User: What chemical problem does this site on an antibiotic biosynthesis monooxygenase from Rhodospirillales pose for a nanobody?

Target: MTGKSMAQGVWQLVRVEVRPDLVEAFLEVQGANAAGSRQEPGCERFQVARARGEEQPGGPAIFYFWEEFRDEAAIDAHRQAPHFQAWKRWLETQPDGAVTRKGIRLEPTGI

Starting nanobody: EVQLVESGGGLVQPGGSLRLSCAASGYTVSNIDVGWYRQAPGKGREFVAAIFWNGNTDYADSVKGRFTISRDNSKNTVYLQMNSLRAEDTAVYYCAAPPRDNTFTTYWGQGTQVTVSS

Folding the sequences together gives this model.
Amino acid sequence: MTGKSMAQGVWQLVRVEVRPDLVEAFLEVQGANAAGSRQEPGCERFQVARARGEEQPGGPAIFYFWEEFRDEAAIDAHRQAPHFQAWKRWLETQPDGAVTRKGIRLEPTGI
Amino acid sequence: EVQLVESGGGLVQPGGSLRLSCAASGYTVSNIDVGWYRQAPGKGREFVAAIFWNGNTDYADSVKGRFTISRDNSKNTVYLQMNSLRAEDTAVYYCAAPPRDNTFTTYWGQGTQVTVSS
């Protein structure tokens, strides 16, 4: 097989909208998640950024996560990590609609 | 078309036991993480217990040693065995499952009431 991705991982782009009054708490829990994720053997990159240019007055704060994992097993391990579970459970206990997340799985092109 | 149906709630004396069920349809519970959350009147929703795709479990500190989460793949059902119940366990209990798509829209059941009163 030639043309298969070689030495490629599974990448993920995550978009998160955060109600403005929750931004400080979000950054605290996500900061811990990002720091813990970077220590995982199968996590090759984990970056969190704010998209101020996409935000509207009176609207939510908008964040993007860029995540690179070695393979599907690495993502599975990540999902059970204490730092990820703290983030997920914080999210699940916020008022409905106060924090929303959408993720997209990506395949590196190799270029 | 995912449905989660909780059952098994009720009125119980302190120190008693209840077993909650979360029956899934349109979703296979054997390969996903399933969680239980609860919400008491006037309070925020809080995490109770989770069972992961590989069978590992986790619990909130307030329920460790008293509650046990388990899964029966043949019935496509997740259970929460609640022992040594206390008044502070009174709440509506919800099961939760992850989305099948890339949205982070958790599927929630309708909830089952647990009331612990002396």
């Amino acid at each position: 097989m030639t043309g298969k991705s070689m030495a490629q991982g599974v990448w993920q782009l995550v978009r998160v909208e955060v109600r403005p009054d929750l931004v400080e708490a979000f950054l605290e829990v996500q900061g811990a998640n990002a720091a813990g994720s970077r220590q995982e053997p199968g996590c090759e990159r984990f970056q969190v950024a704010r998209a101020r240019g996409e935000e509207q007055p009176g609207g939510p704060a908008i964040f993007y996560f860029w995540e690179e994992f070695r393979d599907e097993a690495a993502i599975d391990a990540h999902r059970q990590a204490p730092h990820f579970q703290a983030w997920k459970r914080w999210l699940e206990t916020q008022p409905d609609g106060a924090v929303t997340r959408k993720g997209i799985r990506l395949e590196p092109t190799g270029i | 078309e995912v449905q989660l149906v909780e059952s098994g709630g009720g009125l119980v004396q302190p120190g008693g036991s209840l077993r909650l069920s979360c029956a899934a349809s349109g979703y296979t519970v054997s390969n996903i993480d399933v969680g239980w959350y609860r919400q008491a009147p006037g309070k925020g929703r809080e995490f109770v217990a989770a069972i992961f795709w590989n069978g590992n479990t986790d619990y909130a500190d307030s329920v460790k040693g008293r509650f046990t989460i388990s899964r029966d793949n043949s019935k496509n059902t997740v259970y929460l065995q609640m022992n040594s119940l206390r008044a502070e366990d009174t709440a509506v209990y919800y099961c939760a499952a992850p989305p099948r798509d890339n949205t982070f829209t958790t599927y929630w059941g309708q909830g089952t009431q647990v009331t612990v009163s002396s």

Expert: The site spans helices and strands, mixing acidic, basic and amide side chains with a few hydrophobic ones. A binder has to repay the cost of stripping water from that largely polar surface. Every structure here is computed, as is every verdict on whether a swap strengthens, weakens or maintains binding. Residues are numbered sequentially along each chain, without an antibody numbering scheme.

User: What does Trp53Lys do in the binder's CDR2?

Expert: Predicted affinity rises. Tryptophan rests against the target's Asp76, whereas lysine forms a salt bridge with it. Matching that charge apparently outweighs the loss of a backbone hydrogen bond between binder Asn102 and target Gly103. This becomes the working design.

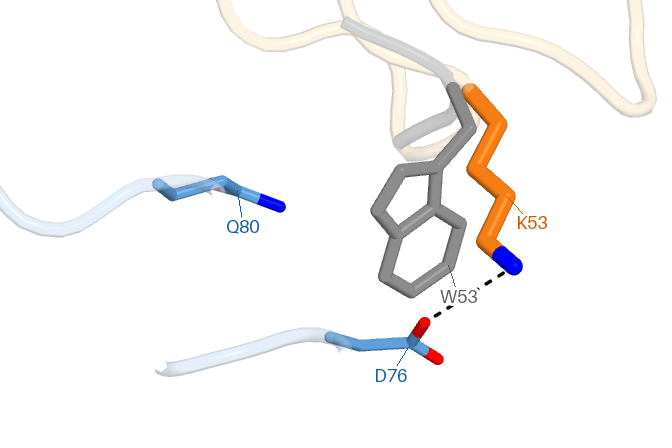
Trp53Lys beside target Asp76 and Gln80, with the old side chain gray, the new one orange and target residues blue. The close-ups each come from a single predicted structure, whose polar contacts are dashed; the text follows the consensus of the predictions, so the two can differ.

User: And Thr106Ile, in CDR3?

Expert: Predicted affinity falls sharply. Threonine hydrogen-bonds to the target's Glu92, which isoleucine's side chain cannot do. The complex has no reliable predicted arrangement after the swap, so blaming the missing hydroxyl is tentative. Thr106 stays.

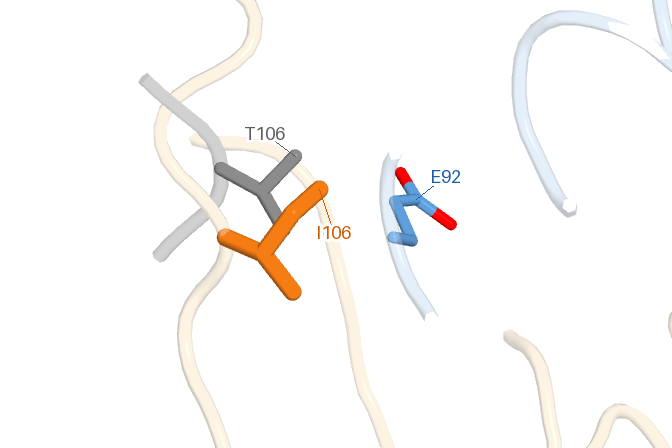
Thr106Ile with target Glu92.

User: What about Arg100Asp, in the same loop?

Expert: It raises predicted affinity and is kept. Neither residue makes a lasting target contact, but binder Asp101 gains a salt bridge to target Arg79, and binder Phe104 now meets target Val14. The benefit seems indirect, perhaps because a more negative loop settles better among the target's arginines.

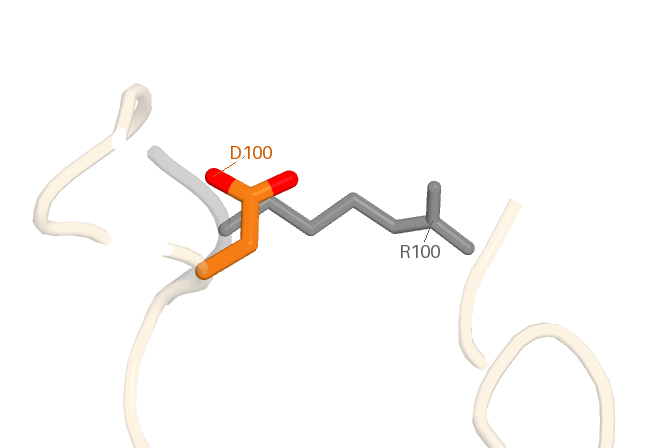
Arg100Asp, with no target residue near enough to draw.

User: How does Phe52Tyr fare in CDR2?

Expert: Predicted affinity falls. Tyrosine preserves phenylalanine's packing against target Gln80 and Gln85 and adds a hydrogen bond to target Arg89. However, binder Asp101 loses its bridge to target Arg79, so the new bond may come at a cost elsewhere. The working design keeps Phe52.

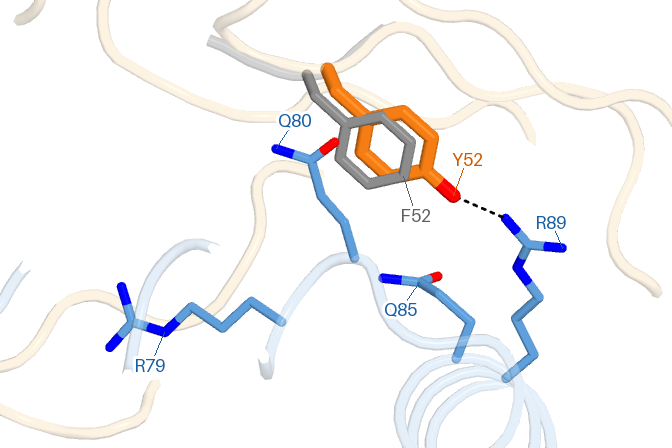
Phe52Tyr among target Arg79, Gln80, Gln85 and Arg89.

User: And Phe52His?

Expert: Here too predicted affinity falls, and the swap is dropped. Histidine touches target Gln85 but no longer Gln80, although binder Asp33 gains a hydrogen bond to Gln85. Together with tyrosine, this suggests that the position prefers a nonpolar ring.

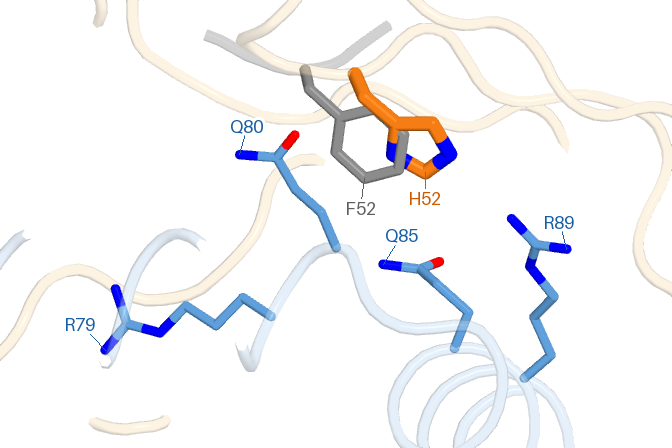
Phe52His among target Arg79, Gln80, Gln85 and Arg89.

User: What happens with Phe104Val in CDR3?

Expert: Predicted affinity falls, so phenylalanine remains. Its ring lies across the target's strand residues Gln12, Val14, Lys102, Gly103 and Ile104, while valine reaches only Lys102. The smaller side chain probably leaves too much of this patch uncovered.

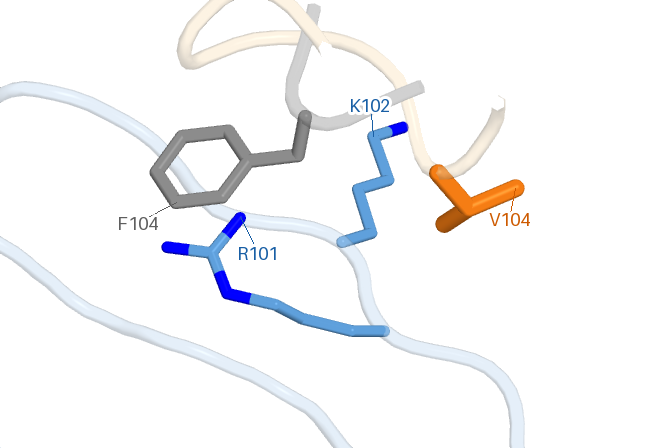
Phe104Val near target Arg101 and Lys102, with the old binder overlaid on the new pose.

User: What about the binder's Asp101Tyr?

Expert: That lowers predicted affinity. This CDR3 aspartate bridges to target Arg79 and Arg105, despite lying near the like-charged target Glu72. Tyrosine leans on both arginines but cannot pair with their charges, which likely matters more than relieving the repulsion. Asp101 is retained.

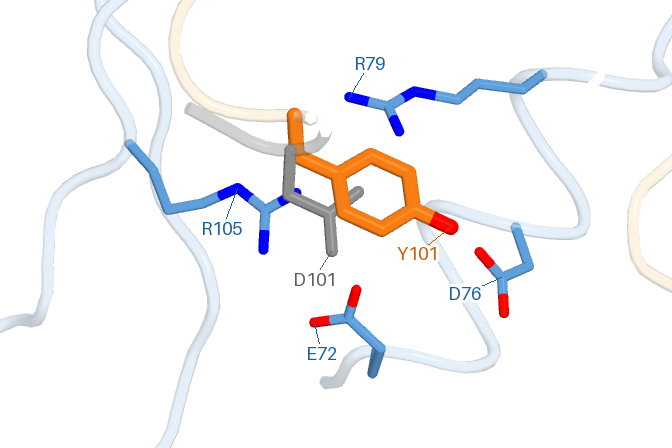
Asp101Tyr with target Glu72, Asp76, Arg79 and Arg105.

User: And Pro98Glu, earlier in CDR3?

Expert: Predicted affinity rises, and the swap joins the working design. Proline only grazes target Lys88. Glutamate packs against it, forms salt bridges with target Arg79 and Arg101, and hydrogen-bonds to Arg79 through its backbone. Binder Asp33 also gains a bridge to Arg79.

There are costs: binder Asp101 loses both bridges, binder Tyr37 loses a hydrogen bond to target Glu92, and binder Asp100 nears the target's acidic Glu72 and Asp76. An acid within this basic cluster appears to be worth them.

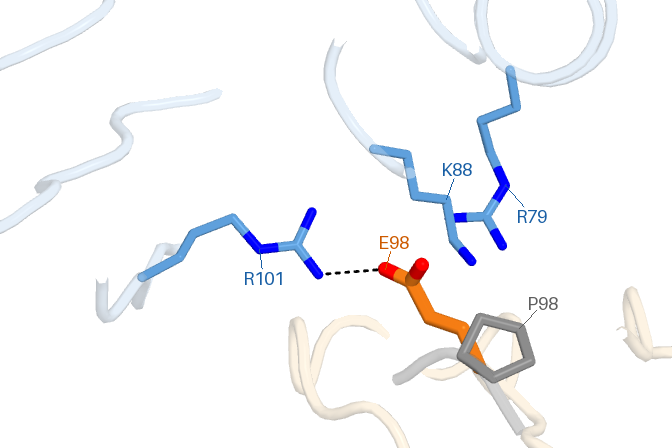
Pro98Glu with target Arg79, Lys88 and Arg101.

User: What do Ile32Leu in CDR1 and Phe104Ile in CDR3 do together?

Expert: The pair raises predicted affinity, and both are carried forward. Neither residue at binder position 32 holds a steady target contact. At 104, isoleucine gives up the ring's contacts with target Val14 and Lys102, keeps those with Gln12, Arg101, Gly103 and Ile104, and adds a backbone-to-backbone hydrogen bond with Gly103.

Binder Tyr37 also regains its bond to target Glu92, and the backbone of binder Pro99 bonds to target Arg79. A closer fit along the strand is plausible, but neither swap can be credited alone.

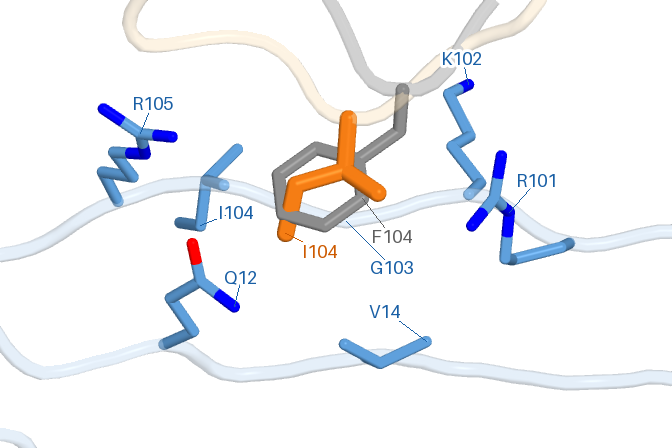
Phe104Ile against target Gln12, Val14 and Arg101 through Arg105.

User: How about Ile104Leu in the binder?

Expert: Predicted affinity falls, leaving isoleucine in place. Leucine picks up target Val14 but loses Gln12, Ile104 and the backbone bond to Gly103. Binder Glu98 gains a salt bridge to target Arg79, but its backbone bond there goes, as does Pro99's. These side chains are isomers, so shape probably matters as well as hydrophobicity.

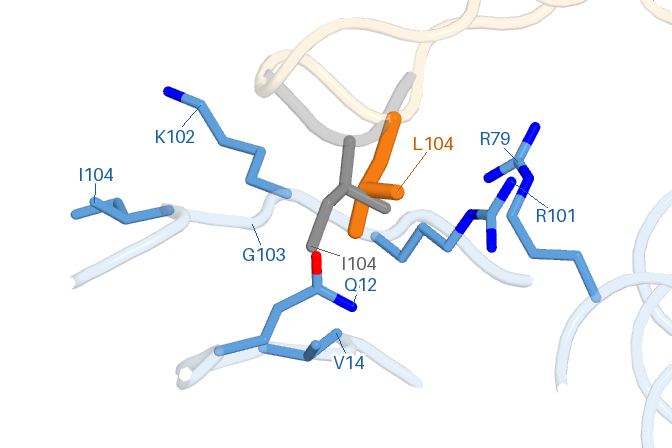
Ile104Leu with target Gln12, Val14, Arg79 and Arg101 through Ile104.

User: And Asn102Trp in CDR3?

Expert: Predicted affinity is essentially unchanged, and the working design keeps asparagine. Both residues touch target Arg105 and pair with its backbone. Tryptophan extends to target Leu106 and Glu107, but binder Asp101 loses a backbone bond to Arg105 and binder Ile104 leaves target Arg101. The gains and losses may cancel.

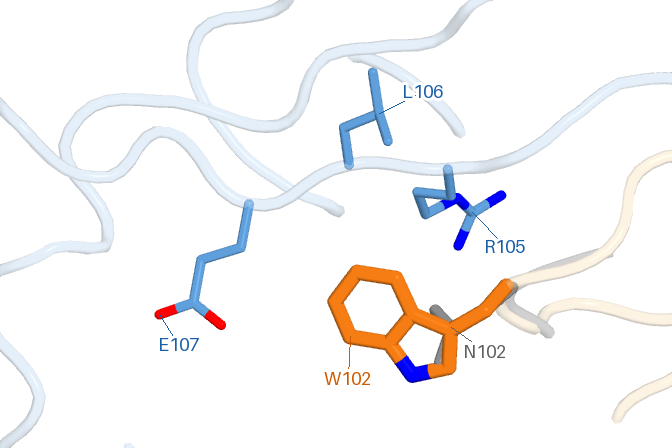
Asn102Trp along target Arg105, Leu106 and Glu107.

User: What does Thr106Pro do to the binder?

Expert: Predicted affinity falls steeply, so the swap is discarded. Threonine now hydrogen-bonds to both Glu92 and Arg101 of the target, while proline merely rests against Glu92. Backbone bonds from binder Glu98 and Asp101 also disappear. Isoleucine and proline both lack the hydroxyl, which points to its importance, though proline may also distort the loop.

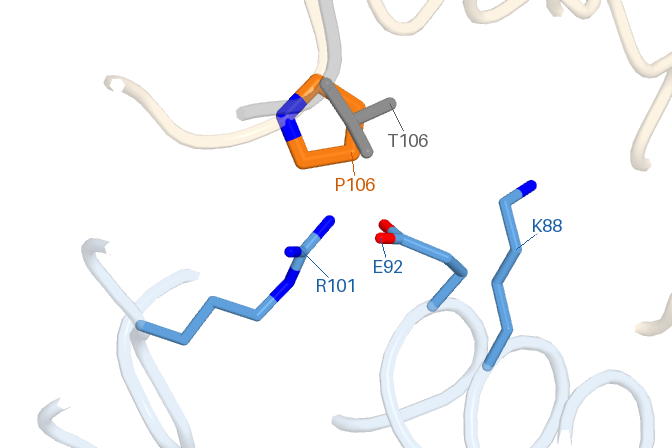
Thr106Pro with target Lys88, Glu92 and Arg101.

User: And Pro99Leu in CDR3?

Expert: The result is a fall in predicted affinity, and Pro99 stays. Its backbone hydrogen-bonds to target Arg79, whereas leucine makes no persistent contact. Binder Asp101 and Ile104 also each lose a contact with the target's strand. Proline's rigidity may help hold the loop in position.

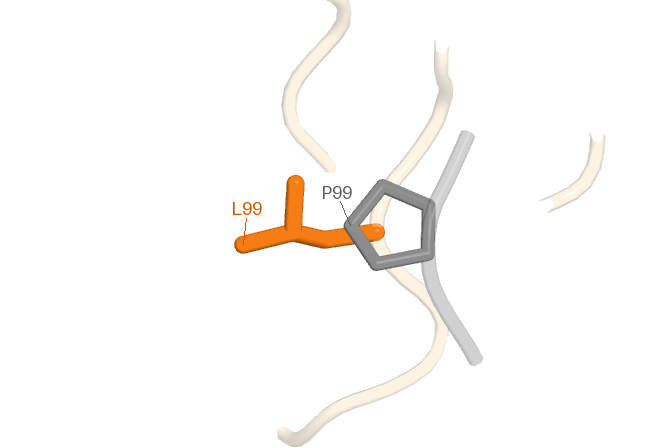
Pro99Leu, with no target residue close enough to show.

User: What about Thr103Pro in that loop?

Expert: Predicted affinity rises, making this the working design. Both residues only brush target Gly103, so the changes lie elsewhere. Binder Asp100 moves clear of target Glu72 and Asp76 and trades its salt bridge with target Arg105 for a backbone hydrogen bond. Binder Glu98 bridges to target Arg79, and binder Asn102 meets target Ile104. Proline may favor a loop shape that fits better.

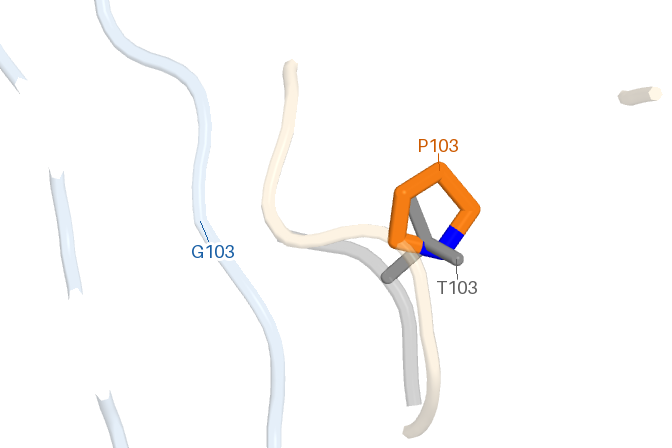
Thr103Pro beside target Gly103.

User: How does the binder's Ile104Thr fare?

Expert: There is a large fall in predicted affinity, so isoleucine stays. Threonine makes hydrogen bonds with target Arg101 and Gly103 and touches Val14 and Lys102. Yet it loses target Gln12, Ile104 and the backbone-to-backbone pairing with Gly103, and binder Asn102 also leaves target Ile104. The polar bonds seem a poor substitute for isoleucine's fit.

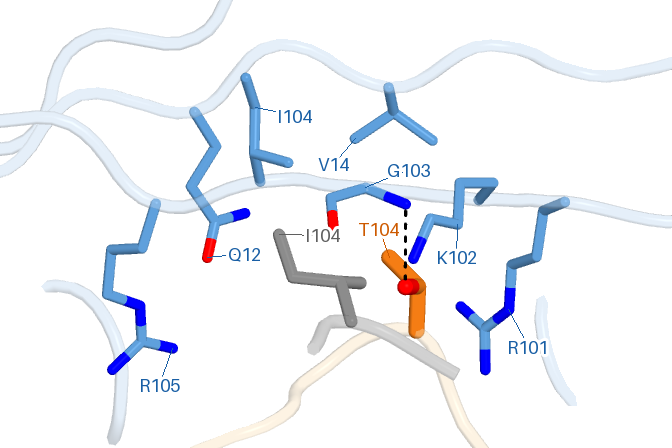
Ile104Thr against target Gln12, Val14 and Arg101 through Arg105.

User: What about Phe52Gln and Pro99Thr together?

Expert: Predicted affinity falls markedly, and neither is adopted. Glutamine scarcely reaches target Gln80 and Gln85, where phenylalanine packs. Threonine preserves proline's backbone bond to target Arg79, but binder Glu98 loses its own, while binder Asp33 gains a bridge to target Lys88. Losing the ring fits the earlier results at 52, though the two effects cannot be separated.

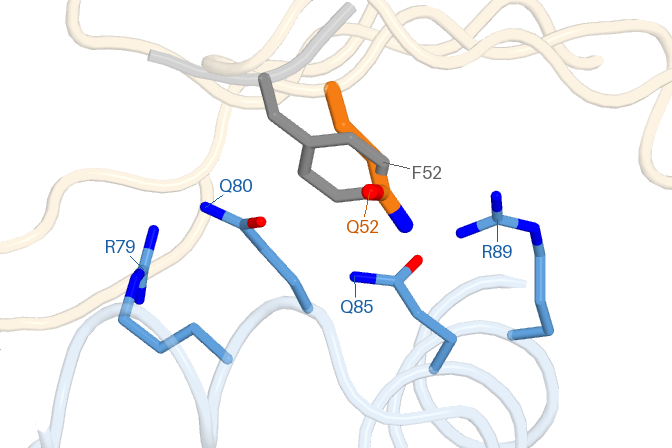
Phe52Gln among target Arg79, Gln80, Gln85 and Arg89.

User: And Ile104Ser in the binder?

Expert: Predicted affinity falls, and the swap is set aside. Serine touches target Lys102 and bonds through its backbone to target Arg101, but loses isoleucine's contacts with Gln12, Gly103 and Ile104, which binder Pro103 only partly takes over. Like valine, leucine and threonine, it misses target Gln12 and Ile104, suggesting that spanning them matters. The contacts do not explain why threonine costs more than serine.

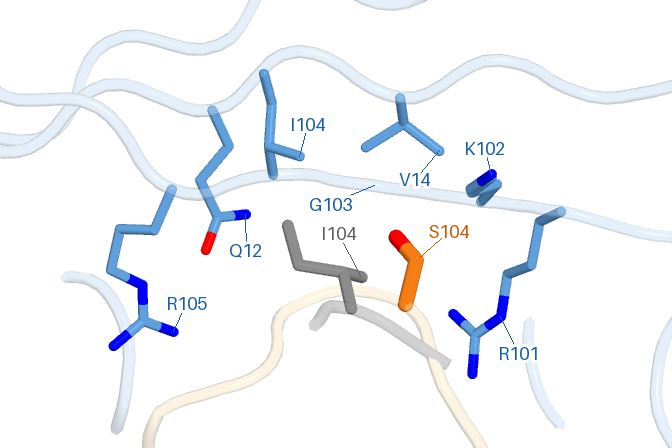
Ile104Ser against target Gln12, Val14 and Arg101 through Arg105.

User: Which design comes out best overall?

Expert: The one carrying Ile32Leu, Trp53Lys, Pro98Glu, Arg100Asp, Thr103Pro and Phe104Ile. Its predicted affinity is far above the starting nanobody's, and its interface is modelled with confidence.

Final nanobody: EVQLVESGGGLVQPGGSLRLSCAASGYTVSNLDVGWYRQAPGKGREFVAAIFKNGNTDYADSVKGRFTISRDNSKNTVYLQMNSLRAEDTAVYYCAAEPDDNPITTYWGQGTQVTVSS

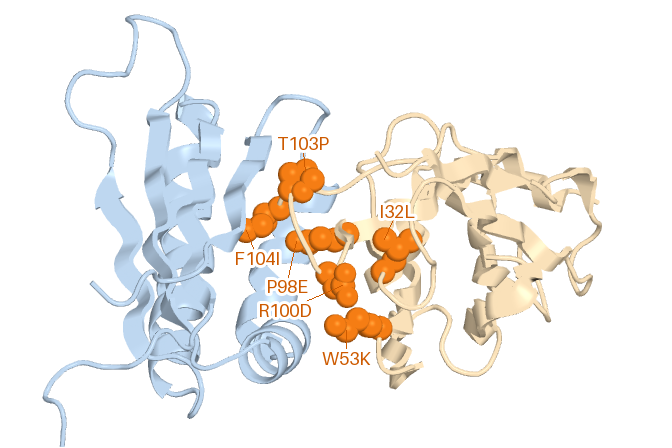
The whole final complex, with the target pale blue, the binder pale orange and side chains that differ from the start as orange spheres.

User: So what does this target want from a binder?

Expert: The predictions favor charges matched to their surroundings: binder Lys53 against target Asp76, and binder Glu98 among target Arg79, Lys88 and Arg101, supported by aspartates at binder positions 100 and 101. They favor Thr106's hydroxyl between target Glu92 and Arg101, a nonpolar ring at 52 against target Gln80 and Gln85, and isoleucine at 104 lying along the target's strand. Prolines at binder positions 99 and 103 probably help shape CDR3.

Other binder contacts persist but are untested by swaps. Tyr37, Arg45 and Trp108 gather around target Glu92, Phe47 and Asp58 meet target Arg89, and Asn54 and Asn56 bond to target Gln80.

The predictions argue against removing the hydroxyl at binder position 106, adding polarity at 52, or putting a small, polar or differently branched side chain at 104. Extra bulk at 102 brings no clear gain, and a new hydrogen bond is worth judging alongside whatever it displaces.